A binder for this site on a BolA-like protein from green plants had to suit two kinds of surface at once. One was a helix that mixed greasy and aromatic side chains with charged and polar ones. The other was a neighboring strand with backbone groups available for hydrogen bonding. Covering nonpolar surface generally pays, but any polar group cut off from water along the way needs a new partner.

The target sequence: MSAAAAAVPKGPIATSIQSKLQDALQPSSLSVQNDSHKHAGHSGNPSGAPDAETHFKVEIVSAAFDGKNAVQRHRMVYQLLQEEIDAGLHALALKTKTPAEVGRQ

The starting design, a 77-residue minibinder: MEIFPFEVKDPKSNRVFLMFFRRVKNGYRPFALGVKPIESDDFHFPFDREKYKKVILKSKDEAREYFLESAKEVLAQ

Backbone model:
């Protein structure tokens, strides 16, 4: 299967992140991307294991962030993902916006 | 599980530092330290489990002191 959405099966950490953020934040847009393979042979993934789940890029558009500053938004997300952070994340690149923010710039 | 941040602005370097802690059985453990320019909305947060794996602070006051020392170390680099 060569479709982009099915190119790499999601592992348990990516699945949990997706489910928790979807349920808690009701996002209008949610992207959870496992970038661990891009860091193969570096910190966090020196062996390049194909099922590694150490680096994620997460982009969230949710009205739940309305009226909250960056610190508050990061706290909301990290509070939800404590188990995943403990399971082995080395980094989380997090971008958070409200729908109004996406509609402006 | 309770988490909380400490935040400090350093006008001399034009940076804001943010460190997140979580409650563990015997105290508080840091799990993320971020830094950004004061005017930016984006923090850069590596999770450095190896650096913090043996760190447990017995109180929030001790955690605040640890955060401030950590920010000073980043500024010294």
């Amino acid at each position: 299967m060569s479709a982009a959405a099915a190119a790499v099966p999601k592992g348990p950490i990516a699945t949990s992140i997706q489910s928790k953020l979807q349920d808690a934040l009701q996002p209008s847009s949610l992207s959870v991307q496992n970038d661990s393979h891009k860091h193969a042979g570096h910190s966090g993934n020196p062996s390049g294991a194909p099922d590694a789940e150490t680096h994620f890029k997460v982009e969230i558009v949710s009205a739940a962030f309305d009226g909250k500053n960056a610190v508050q938004r990061h706290r909301m997300v990290y509070q939800l993902l404590q188990e995943e952070i403990d399971a082995g994340l080395h980094a989380l690149a997090l971008k958070t916006k409200t729908p109004a923010e996406v509609g402006r710039q | 599980m309770e988490i909380f941040p400490f935040e400090v602005k350093d006008p001399k370097s034009n940076r804001v530092f943010l460190m997140f802690f979580r409650r563990v059985k015997n105290g508080y453990r840091p799990f993320a330290l971020g830094v950004k320019p004061i005017e930016s909305d984006d923090f850069h947060f590596p999770f450095d489990r190896e650096k913090y794996k043996k760190v447990i602070l017995k109180s929030k006051d001790e955690a605040r002191e640890y955060f401030l020392e950590s920010a000073k170390e980043v500024l010294a680099q």

Every structure and binding effect described here was predicted by computation, and none was measured. Each candidate was built from the best design so far, the incumbent, and compared with it.

The first candidate put arginine in place of the binder's Leu18, a second-strand residue that rested against the target's Val71. The result was a predicted loss. Arginine kept that contact and added a hydrogen bond to the target's His74, but the bond probably did not repay the cost of bringing a charge up against a nonpolar side chain.

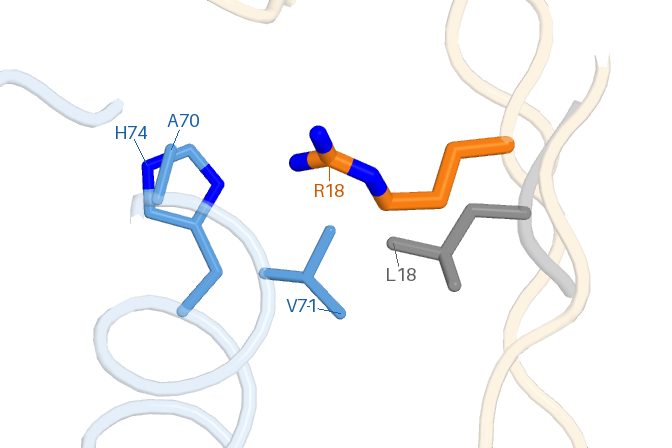
Arginine in place of Leu18 near the target's Val71 and His74, with the old side chain gray, the new one orange and target residues blue. Each close-up shows one of several predicted models, with close polar atoms joined by dashes; the text goes by what most predictions agree on, which may be fewer bonds.

Next came leucine in place of Phe4, phenylalanine in place of Glu7 and arginine in place of Phe20. The first two, on the binder's first strand, only grazed the target's Arg75 and Val71, respectively, while Phe20 on the second strand lay across the target's His74, Arg75 and Tyr78. This candidate was far inferior by the score, and no reliable bound arrangement emerged. Trading a ring for a positive charge beside Arg75 was a plausible cause, though the three mutations were not separated.

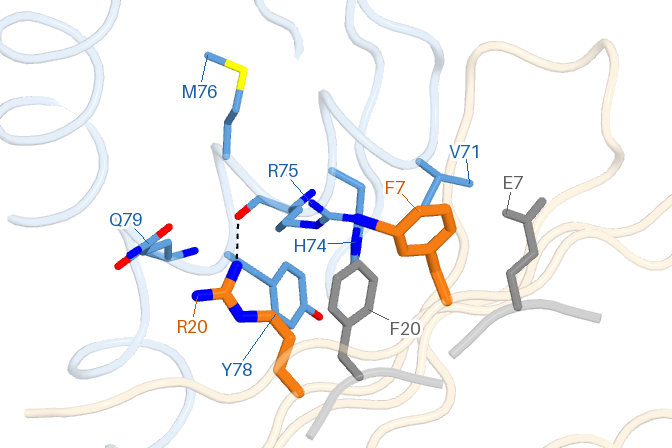
Arginine in place of Phe20 and phenylalanine in place of Glu7, with the target's Val71, His74, Arg75 and Tyr78.

Another candidate combined tyrosine in place of Ile3, isoleucine in place of Glu7 and serine in place of Arg49. On the first strand, Ile3 nestled among the target's Arg75, Tyr78, Gln79 and Gln82, its backbone hydrogen bonded to Arg75 and Gln79. Glu7 was peripheral, and Arg49, on the binder's helix, met the target's Gly88. The predicted loss was large. The complex could not be modelled with confidence, so no contacts were available to assign the blame.

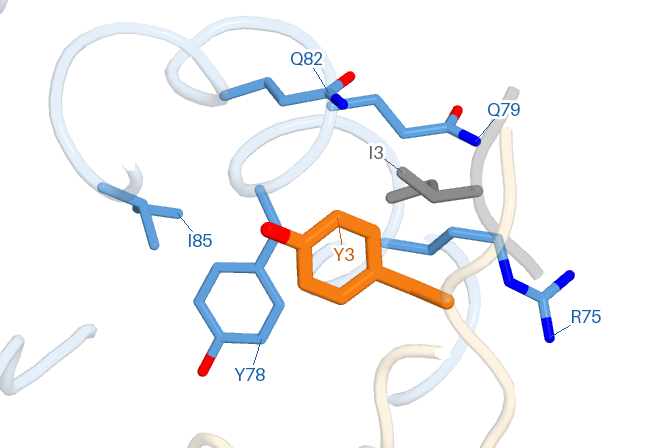
Tyrosine in place of Ile3, beside the target's Arg75, Tyr78, Gln79 and Gln82.

Glutamine in place of Ile3, alone, altered the same contact with the target's helix. This design was expected to be a much weaker binder, and its placement was again uncertain. Glutamine can make the same backbone hydrogen bonds, so the likely deficit was isoleucine's branched, nonpolar side chain. The starting design remained the incumbent.

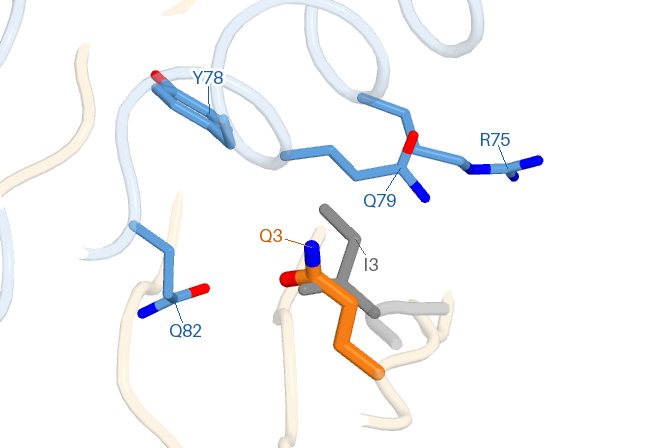
Glutamine in place of Ile3, among the target's Arg75, Tyr78, Gln79 and Gln82.

On the binder's fourth strand, tyrosine in place of Phe45 added a hydroxyl to a ring that touched the target's His74 and Tyr78. It brought a predicted gain and was carried forward. Tyrosine kept both contacts, hydrogen bonded to His74 and reached the target's Leu94. Backbone hydrogen bonds also appeared from binder Tyr45 to target Leu92 and from binder Phe43 to target Leu94. The hydroxyl may have anchored the ring in a position that helped the two strands pair.

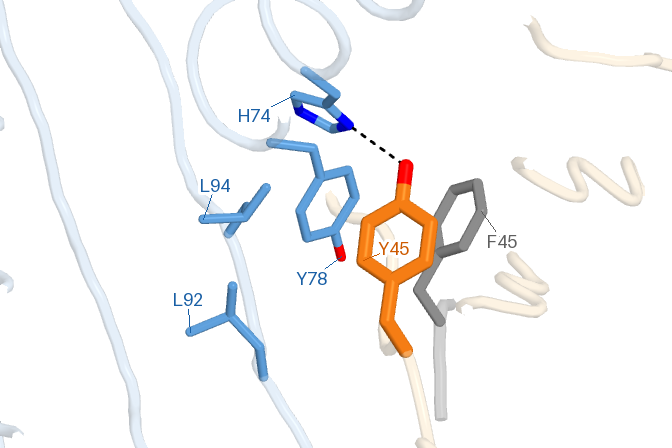
Tyrosine in place of Phe45, with the target's His74, Tyr78, Leu92 and Leu94.

That incumbent then received leucine in place of Phe20, glutamine in place of Arg22 and threonine in place of Asp42. Phe20 covered the target's helix, and Arg22, on the same strand, made a hydrogen bond to the target's Gln82 and a salt bridge to its Asp86. Asp42, in a loop, paired with the target's Lys95. A large predicted loss followed, with no trustworthy model of the complex. A ring and two salt bridges had been removed together, and their separate costs could not be told apart.

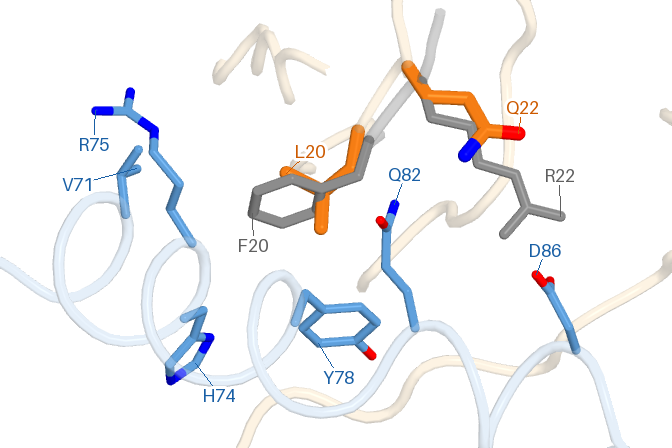
Leucine in place of Phe20 and glutamine in place of Arg22, facing the target's His74, Tyr78, Gln82 and Asp86.

Threonine in place of Arg22 changed only the binder residue that held Gln82 and Asp86. By the score, it was far inferior to the incumbent. Threonine still hydrogen bonded to Gln82, but its link to Asp86 was gone, and the binder's Met1 and Phe31 slipped off Gln82. The binder's Arg49 took up a salt bridge with Asp86 without rescuing the design, which suggested that a long, positive side chain mattered specifically at position 22.

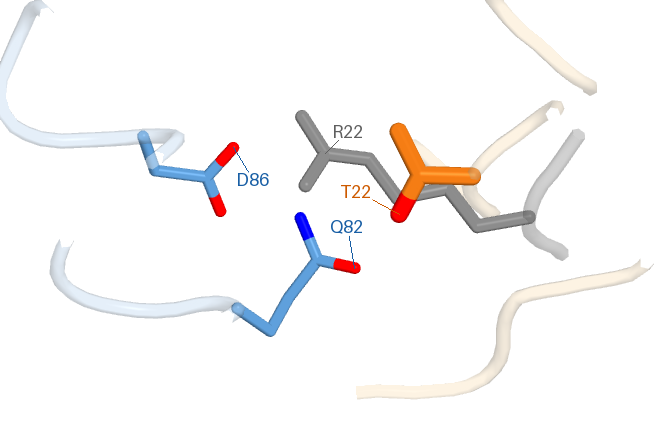
Threonine in place of Arg22, opposite the target's Gln82 and Asp86.

Valine in place of Asp42 swapped the loop's salt-bridge partner for the target's Lys95 for a small nonpolar group. The predicted gain was large, and this candidate became the incumbent. Valine settled against the target's Ala93 and Lys95, while the binder's Asp41 reached Lys95 and Lys97 and its His44 met Ala93. Exposed salt bridges often earn little because water competes for both charges. Valine, which favors extended backbones, probably fitted better along the target's strand and the hydrocarbon stem of the lysine.

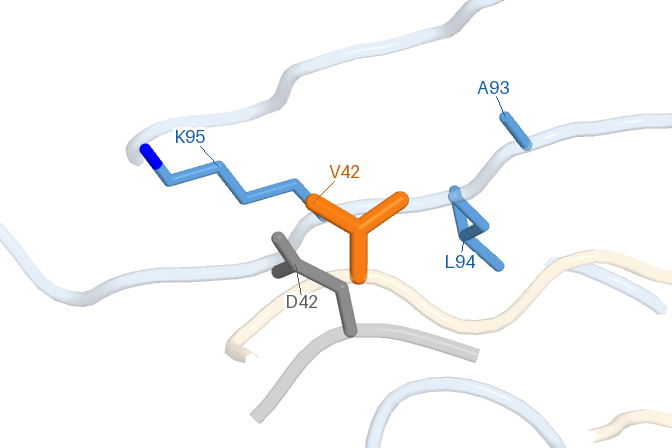
Valine in place of Asp42, alongside the target's Ala93, Leu94 and Lys95.

The next mutation was tyrosine in place of Ala32, a third-strand residue that scarcely reached the target's Tyr78. A much weaker binder was expected. The new ring touched the target's Ile85, Leu89 and His90 and hydrogen bonded to the Leu89 backbone. However, the binder's Arg22 and Phe31 lost contacts with Gln82, and its Phe47 left Tyr78. The added bulk seemed to displace interactions worth more than those it made.

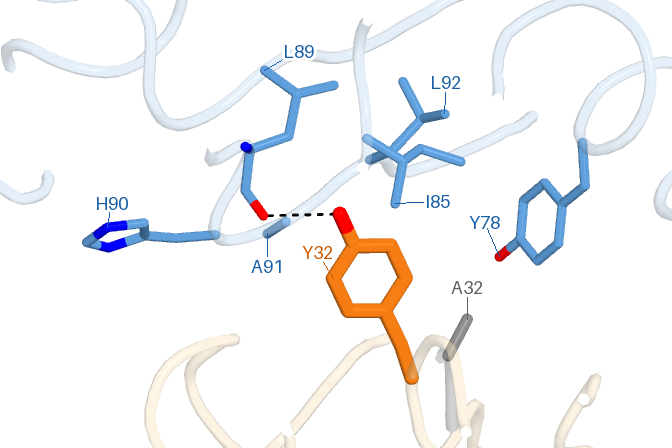
Tyrosine in place of Ala32, near the target's Tyr78, Ile85, Leu89 and His90.

Proline in place of Ile3 arrived with leucine in place of Ala32 and valine in place of Phe43. Ile3 gripped the target's helix, Ala32 skimmed Tyr78, and Phe43, on the fourth strand, touched His74 and paired with the Leu94 backbone. The combination was far inferior by the score. Valine preserved both contacts and leucine leaned on Tyr78, but proline retained only a faint touch on Arg75. Losing Ile3 was the likeliest explanation, in keeping with the glutamine result, although the other mutations may have contributed.

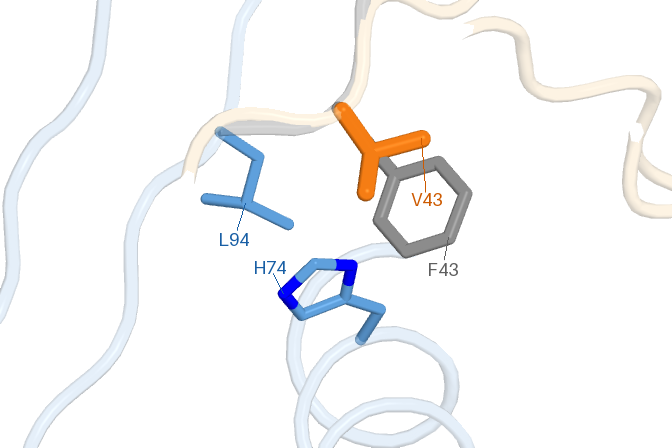
Valine in place of Phe43, with the target's His74 and Leu94.

A further candidate carried isoleucine in place of Leu18, tyrosine in place of Asp41 and glutamine in place of Arg49. Leu18 sat on the target's Val71, loop residue Asp41 touched Lys95 and formed a salt bridge with Lys97, and Arg49 only brushed the region around Asp86. The outcome was a large predicted loss. Isoleucine hardly reached Val71, tyrosine turned toward the target's Ala70 and Arg73, and glutamine stayed marginal. Both the abandoned lysines and the looser fit at Val71 could have counted.

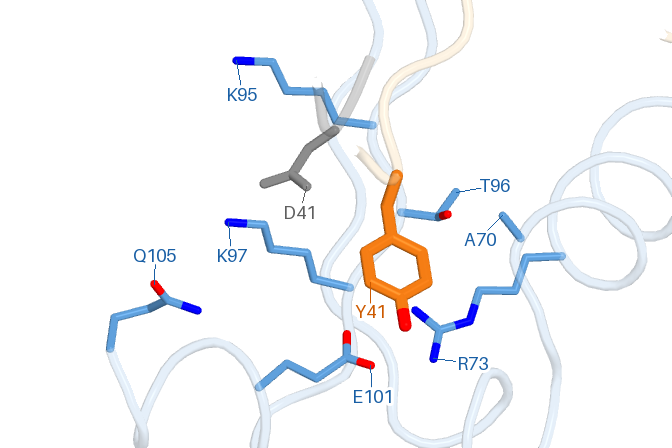
Tyrosine in place of Asp41, with the target's Ala70, Arg73, Lys95 and Lys97.

Glycine in place of Phe20 removed the ring spanning the target's His74, Arg75 and Tyr78. This candidate was expected to bind far more weakly, so the Val42 design stayed the incumbent. Glycine made no lasting contact, and contacts along the binder's first strand shifted. The mutation probably left a hole in the interface and may also have loosened the sheet.

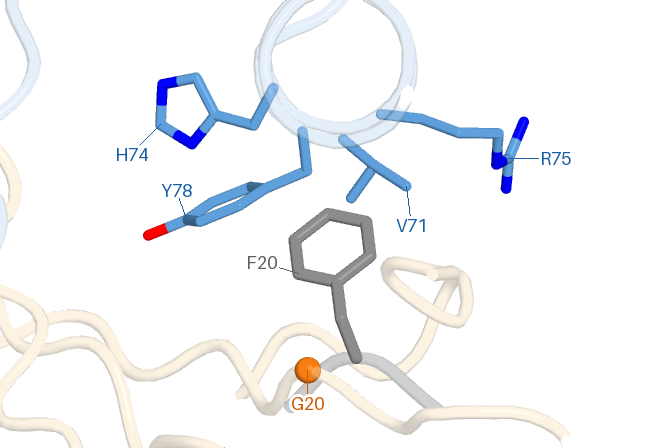
Glycine in place of Phe20, opposite the target's Val71, His74, Arg75 and Tyr78.

Then came glutamate in place of Met1, serine in place of Pro46 and histidine in place of Phe47. Met1 touched the target's Gln82, and Pro46, on the fourth strand, grazed His90 and Ala91. From a loop, Phe47 lay among the target's Tyr78, Ile85 and residues Leu89 through Leu92. The candidate was superior by the score, and all three mutations were kept. Histidine held most of the ring's contacts and added hydrogen bonds to Tyr78 and the Leu89 backbone, while glutamate had no stable partner and serine only skimmed His90. The new bonds offered one possible reason, but no single mutation could be credited.

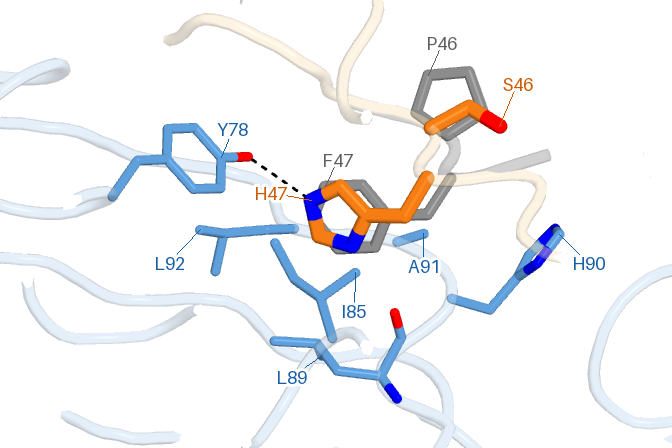
Histidine in place of Phe47 and serine in place of Pro46, near the target's Tyr78, Ile85, Leu89 and His90.

Arginine in place of Phe20 was now tried alone, at the ring's seat on the target's His74, Arg75 and Tyr78. It produced a large predicted loss. Arginine touched His74 and Tyr78 but not Arg75, and the binder's Phe31 came away from the target's Gln82 and Ile85. Charge repulsion may have played a part, but the missing aromatic face was the explanation that also fitted glycine.

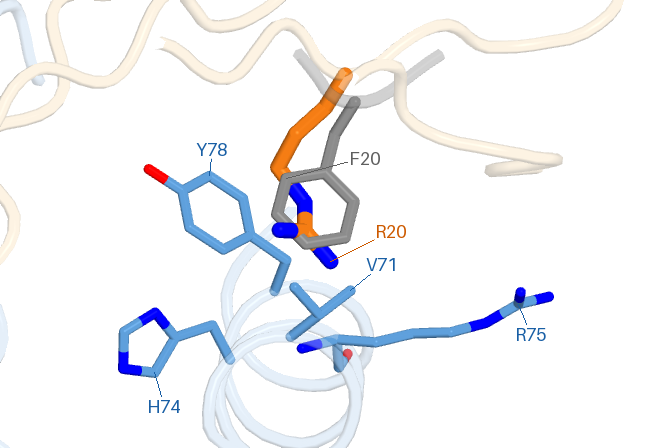
Arginine in place of Phe20, beside the target's Val71, His74, Arg75 and Tyr78.

Phenylalanine in place of Glu1 was combined with glutamate in place of His47 and alanine in place of Asp48. Of these binder loop residues, only His47 was closely engaged, around the target's Tyr78 and Leu89. Glu1 was free, and Asp48 lightly touched His90. The design was far inferior by the score. Phe1 made a backbone hydrogen bond to the target's Gln79, Ala48 remained peripheral, and Glu47 formed several hydrogen bonds but lost Leu89. Burying a negative charge in a partly greasy pocket may have outweighed those bonds, though that mutation was not isolated.

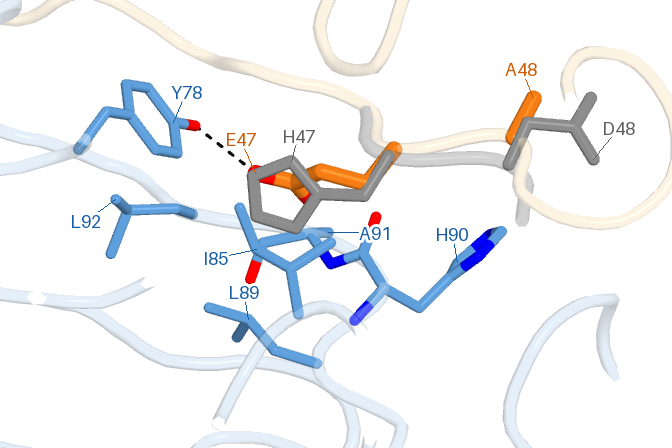
Glutamate in place of His47 and alanine in place of Asp48, with the target's Tyr78, Ile85, His90 and Ala91.

Phenylalanine in place of His47 restored the original ring where histidine had hydrogen bonded to the target's Tyr78 and Leu89. Predicted binding was essentially unchanged, and the incumbent stayed. Phenylalanine gave up those bonds, kept the backbone link to the target's His90 and regained Leu92. Either ring apparently suited the pocket, so the earlier gain may have owed something to Glu1 or Ser46, for reasons the contacts did not explain.

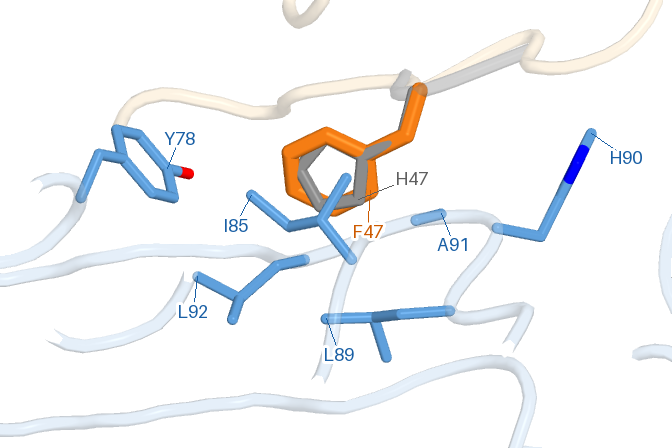
Phenylalanine in place of His47, among the target's Tyr78, Ile85, Leu89 and Leu92.

The best design overall carried Glu1, Val42, Tyr45, Ser46 and His47, and it was expected to be a much stronger binder than the start.

Its sequence: EEIFPFEVKDPKSNRVFLMFFRRVKNGYRPFALGVKPIESDVFHYSHDREKYKKVILKSKDEAREYFLESAKEVLAQ

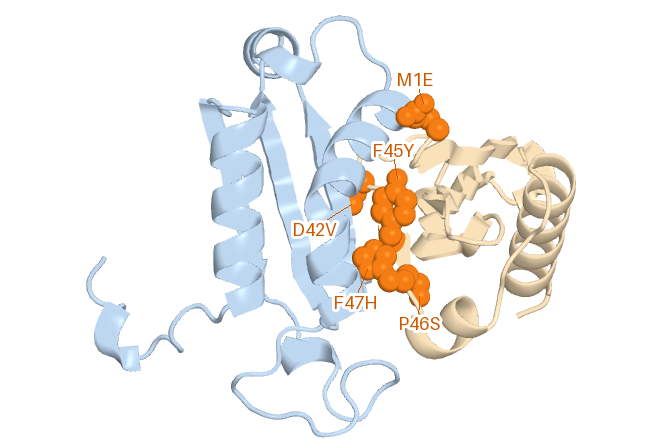
The whole final complex, with the target pale blue, the binder pale orange and side chains that differ from the start as orange spheres.

Against the target's helix, the predictions favored a binder with branched nonpolar side chains at positions 3 and 18, an aromatic ring at 20, and arginine at 22 to reach the target's Gln82 and Asp86. Along the target's strand, they favored backbone pairing through binder positions 43 and 45, a tyrosine at 45 able to hydrogen bond to the target's His74, and a small nonpolar residue such as valine at 42. Binder position 47 accepted either histidine or phenylalanine. Less direct evidence supported keeping aspartate at 41 and avoiding glutamate at 47. The predictions disfavored polar or charged replacements at 3, 18 and 20, an empty space at 20, a short side chain at 22 and a bulky ring at 32, even when the mutation brought a new hydrogen bond.